# Tuning a minibinder against Peptidase M52

The target is Peptidase M52 from Phytohabitans: MSAVVIGVGNAYRRDDGVGPAVVARLGSHQLPGVRLVDCDGETGRLLELWRDADVVVIVDAVRVRHPQPGRVHRRSLDRPTFRGRPASSHGADLGDAVELARVLGRLPRLLLLYAVEVADTSFGIGLSPAVDAAADQLTTEVVATLRARVSA

The starting minibinder is: NKIIRLIREVLDDIIFYMRIARKRRKEKGDEGAKEDEKQGKEFLKRLLRIARKYARKKGKGDKKTRKKLEKELIRLLKEIARFVREKAKAAKKQ

Nothing here is measured at the bench; all structures and effects on binding are computed.

## Trial 1: I4M

I4M scores below the starting design, which remains the template. In the binder's first helix, Ile4 packs against the target's Val103, whereas methionine reaches Leu104. Binder Tyr54 picks up Val103, so the contacts alone do not explain the drop.

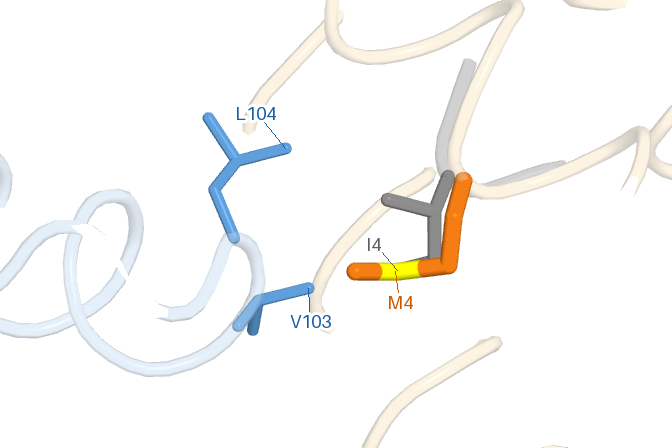
I4M near target Val103 and Leu104, with the old side chain gray, the new one orange and target residues blue. Each close-up shows one of several predicted models, with close polar atoms joined by dashes; the description keeps to bonds found in a majority of the models.

## Trial 2: M18E, L44F, L48V, A51P

These swaps are predicted to be strongly deleterious, leaving no reliable binding mode. In the template, Met18 lies against target Glu42, while helix 2 sets Leu44 on target Thr43, Leu48 on Asp96 and Leu100, and Ala51 on Val103. Glutamate could repel Glu42 and proline could disrupt the helix, but neither effect is isolated.

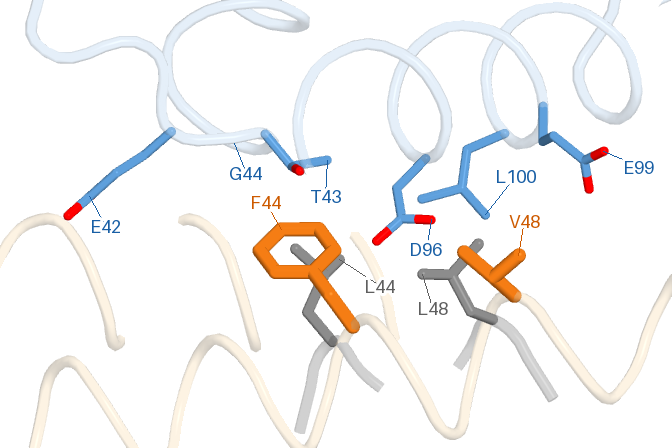
L44F and L48V with target Glu42, Thr43, Gly44, Asp96, Glu99 and Leu100.

## Trial 3: M18K

Alone, M18K scores below the template. Lysine keeps methionine's packing on target Glu42 and adds a salt bridge, but binder Arg22 loses its own bridge to that residue and Ile4 leaves target Val103. The new charge may simply displace an existing partner.

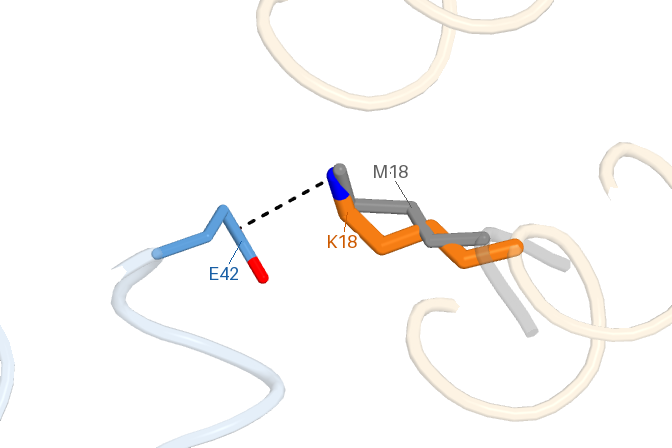
M18K beside target Glu42.

## Trial 4: I4T, L11M, R19N, R22E

This helix 1 set falls far below the template in score. Thr4 shifts from target Val103 to Leu104, and Met11 adds target Leu100 and Leu104 to the existing Leu47 contact. However, Asn19 reduces a salt bridge with target Glu48 to a hydrogen bond, and Glu22 abandons Glu42. Removing two arginines from an acidic patch plausibly outweighs the extra packing.

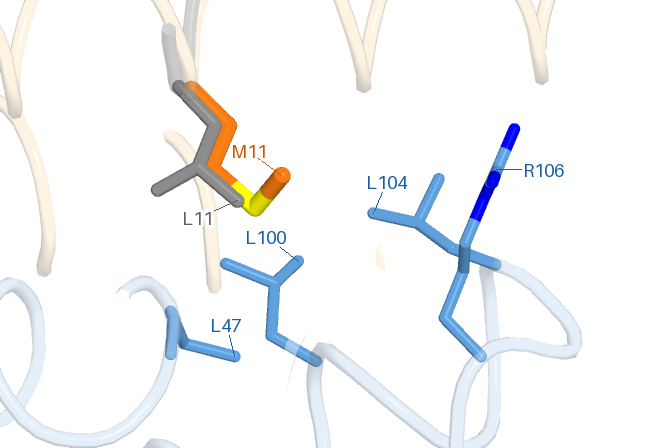
L11M among target Leu47, Leu100, Leu104 and Arg106.

## Trial 5: K78R

K78R is predicted to be beneficial and enters the template. Neither side chain at this helix 3 position steadily touches the target, and binder Leu47 actually loses its contact with target Leu100. The interface offers no explanation for the gain.

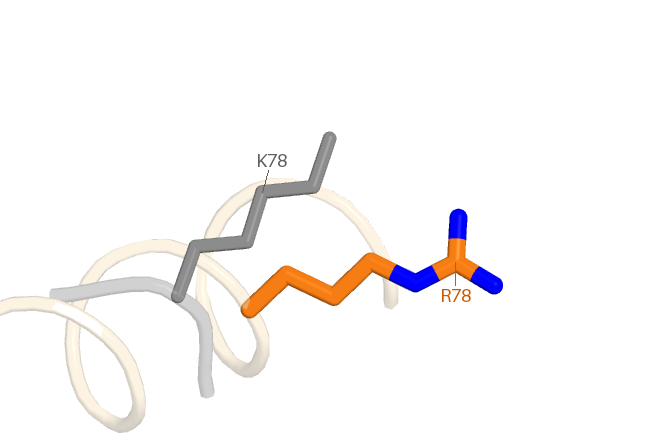
K78R, with the old binder laid onto the new pose and no target residue close enough to draw.

## Trial 6: D12E, R19I, R22L, Y54L

The combination scores far below the template, and the model cannot place it with confidence. The template's Asp12, Arg19 and Arg22 pair with target Arg51, Glu48 and Glu42, respectively, while Tyr54 only grazes Val103. Isoleucine and leucine cannot supply the arginines' salt bridges, a likely cost, though all four swaps are confounded.

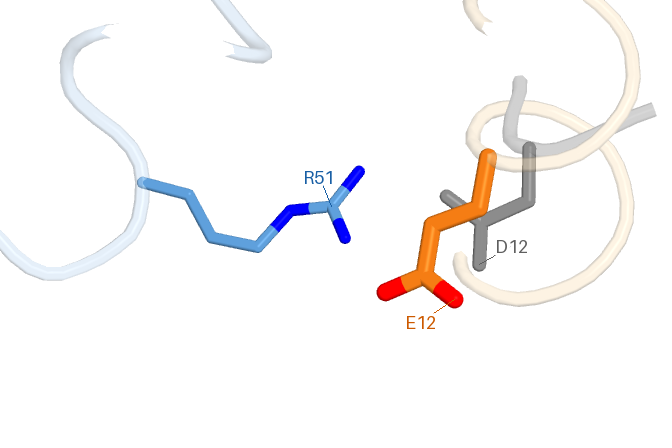
D12E near target Arg51, with the variant laid onto the earlier design's pose.

## Trial 7: I7L, M18Q, K41R, A55V

Together these score above the template, and all four are carried forward. Leu7 preserves the contact with target Leu104, which binder Arg8 and Leu11 now join. Gln18 trades packing on target Glu42 for a hydrogen bond, without adding charge. In helix 2, Arg41 and Val55 turn glancing contacts into packing on target Glu42 and Val103, respectively. A snugger fit seems likely, but no single swap can be credited.

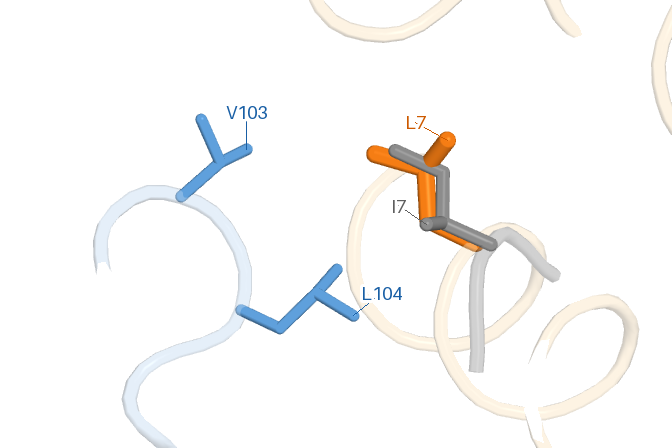
I7L beside target Val103 and Leu104.

## Trial 8: A51Y

A large drop in score follows A51Y, predicted to be strongly deleterious. Alanine just brushes target Leu100 and Val103. Tyrosine packs on Glu99 and Val103, but binder Leu48 and Arg52 lose their packing on Glu99, and Val55 loses Val103. The ring probably crowds its helix 2 neighbors off the surface.

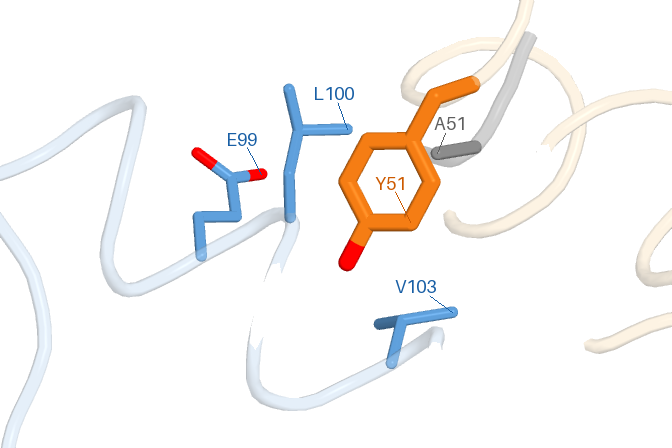
A51Y with target Glu99, Leu100 and Val103.

## Trial 9: D12L, I15L, Q18L, R52Y

This variant scores far below the template and has no convincing docked arrangement. Ile15, which rests on target Glu48, changes only in shape. The other swaps remove Asp12's salt bridges to target Arg51 and Arg106, Gln18's hydrogen bond to Glu42, and Arg52's bridges to Asp96 and Glu99. Their combined loss may be too much.

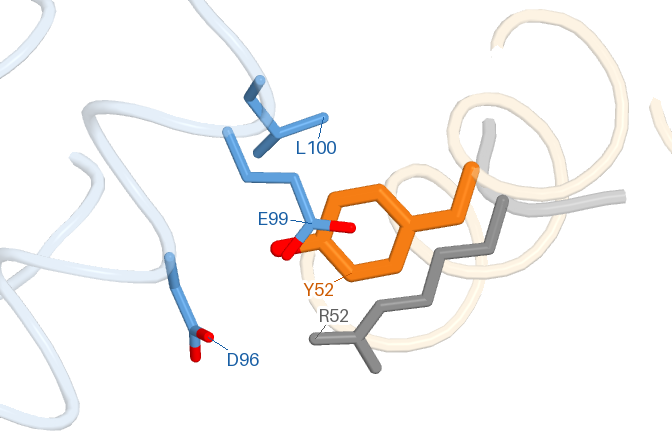
R52Y near target Asp96, Glu99 and Leu100, with the variant laid onto the earlier design's pose.

## Trial 10: I4L

I4L is predicted to be neutral, so the template keeps isoleucine. Leucine moves from target Val103 to Leu104, as methionine does in trial 1. That shift therefore need not be costly; a branched hydrophobic side chain may just suit the position better than a flexible one.

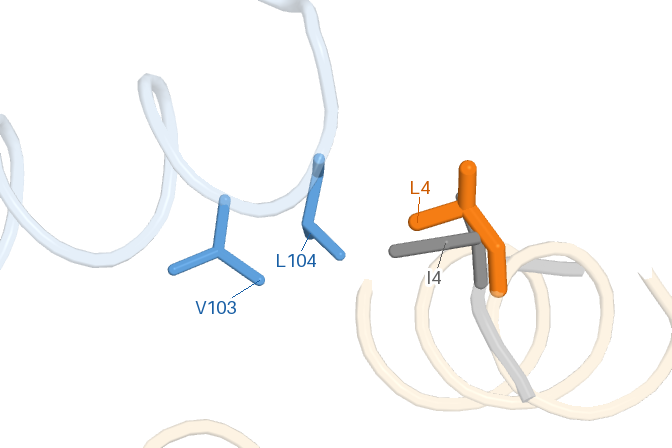
I4L beside target Val103 and Leu104.

## Trial 11: L48T

With L48T, the design scores below the template. Leucine spans target Asp96, Glu99 and Leu100, while threonine reaches only Asp96. Binder Arg8 and Val55 also lose packing on target Arg106 and Val103, respectively. Threonine appears too short and polar to cover this surface.

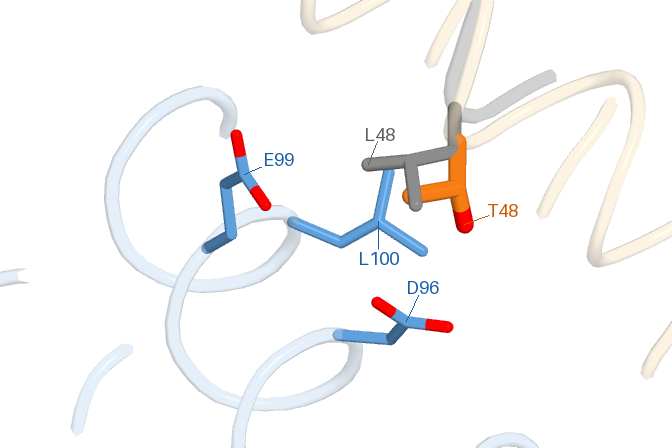
L48T with target Asp96, Glu99 and Leu100.

## Trial 12: R46Q

The swap R46Q scores above the template and is kept. This helix 2 position makes no lasting target contact before or after. Trimming the binder's abundant positive charge might help, but the contacts cannot tell us.

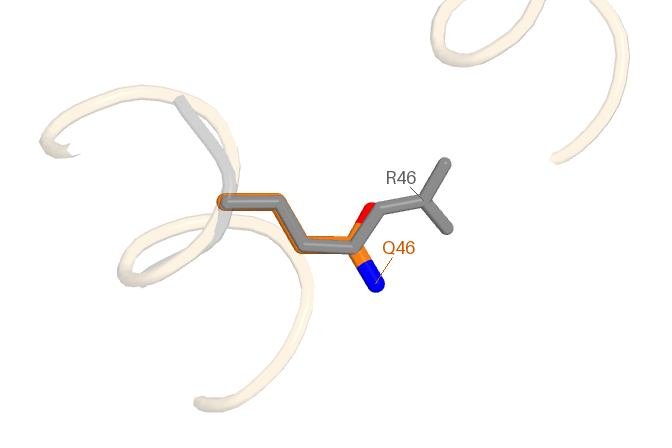
R46Q, with no target residue close enough to draw.

## Trial 13: L7F, R8W, R22W, V55K

These four are predicted to be severely deleterious, with no dependable placement on the target. In the template, Leu7 and Arg8 pack on target Leu104, Arg8 also hydrogen-bonds to its backbone, Arg22 now pairs with target Glu48, and Val55 covers Val103. Bulky rings, lost polar bonds or a charge against Val103 could each contribute.

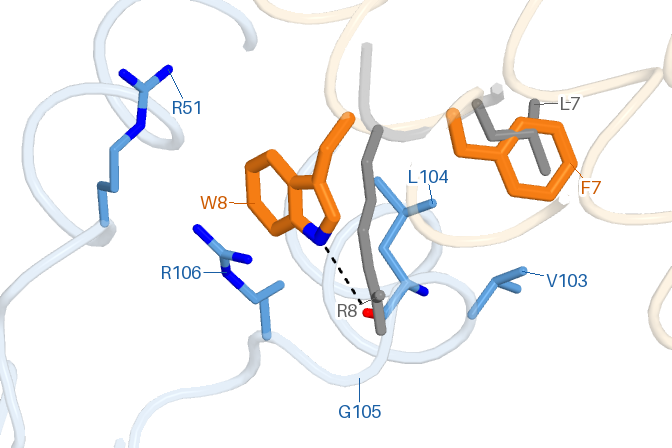
R8W and L7F near target Arg51, Val103, Leu104, Gly105 and Arg106.

## Trial 14: D12W

The predicted effect of D12W is neutral, and aspartate stays. Salt bridges to target Arg51 and Arg106 give way to tryptophan packing on Glu48 and Arg51, while binder Ile4 and Ile15 gain contacts with target Leu104 and Gly44, respectively. Packing apparently compensates for the lost charge pairs.

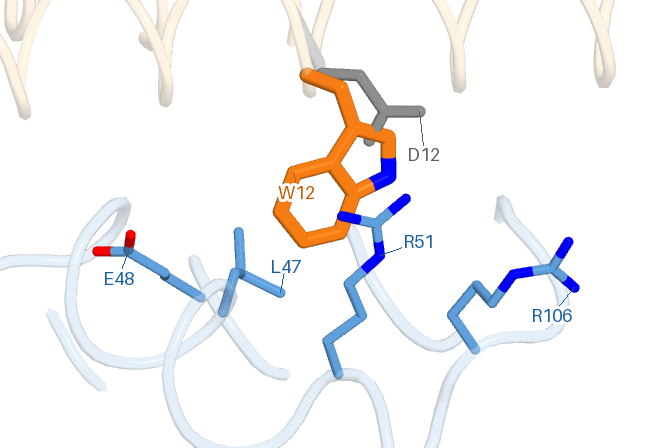
D12W among target Leu47, Glu48, Arg51 and Arg106.

## Trial 15: L44I

L44I scores level with the template and is not adopted. Isoleucine retains leucine's contact with target Thr43 and adds Gly44, suggesting that either shape fits.

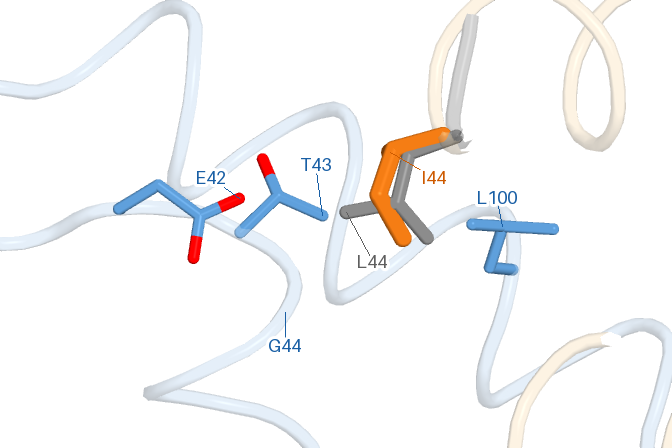
L44I with target Glu42, Thr43, Gly44 and Leu100.

## The resulting design

The best design is the trial 12 template, carrying I7L, M18Q, K41R, R46Q, A55V and K78R. It scores far above the start, with a confidently predicted interface.

Its sequence is: NKIIRLLREVLDDIIFYQRIARKRRKEKGDEGAKEDEKQGREFLKQLLRIARKYVRKKGKGDKKTRKKLEKELIRLLREIARFVREKAKAAKKQ

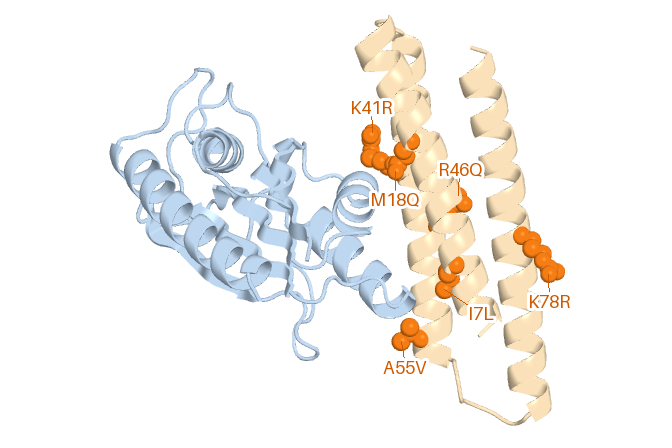
The final complex, with the target pale blue, the binder pale orange and side chains that differ from the start as orange spheres.

## What the target wants

The predictions favor aliphatic side chains from binder helices 1 and 2 over the target's Leu47, Leu100, Val103 and Leu104. That means isoleucine or leucine at binder position 4, plus Leu7, Leu11, Ile15, Leu47, Leu48 and Val55. Nearby, position 44 takes leucine or isoleucine against target Thr43.

Around this patch, the favored design sets Arg19 and Arg22 against target Glu48, Arg52 against Asp96 and Glu99, Gln18 and Arg41 against Glu42, and Arg8 against the Leu104 backbone. Most of these choices are tested only in groups. Binder position 12 accepts either aspartate or tryptophan opposite target Arg51.

The predictions argue against methionine at binder position 4, lysine at 18, threonine at 48, a bulky ring at 51, and stripping several polar contacts at once.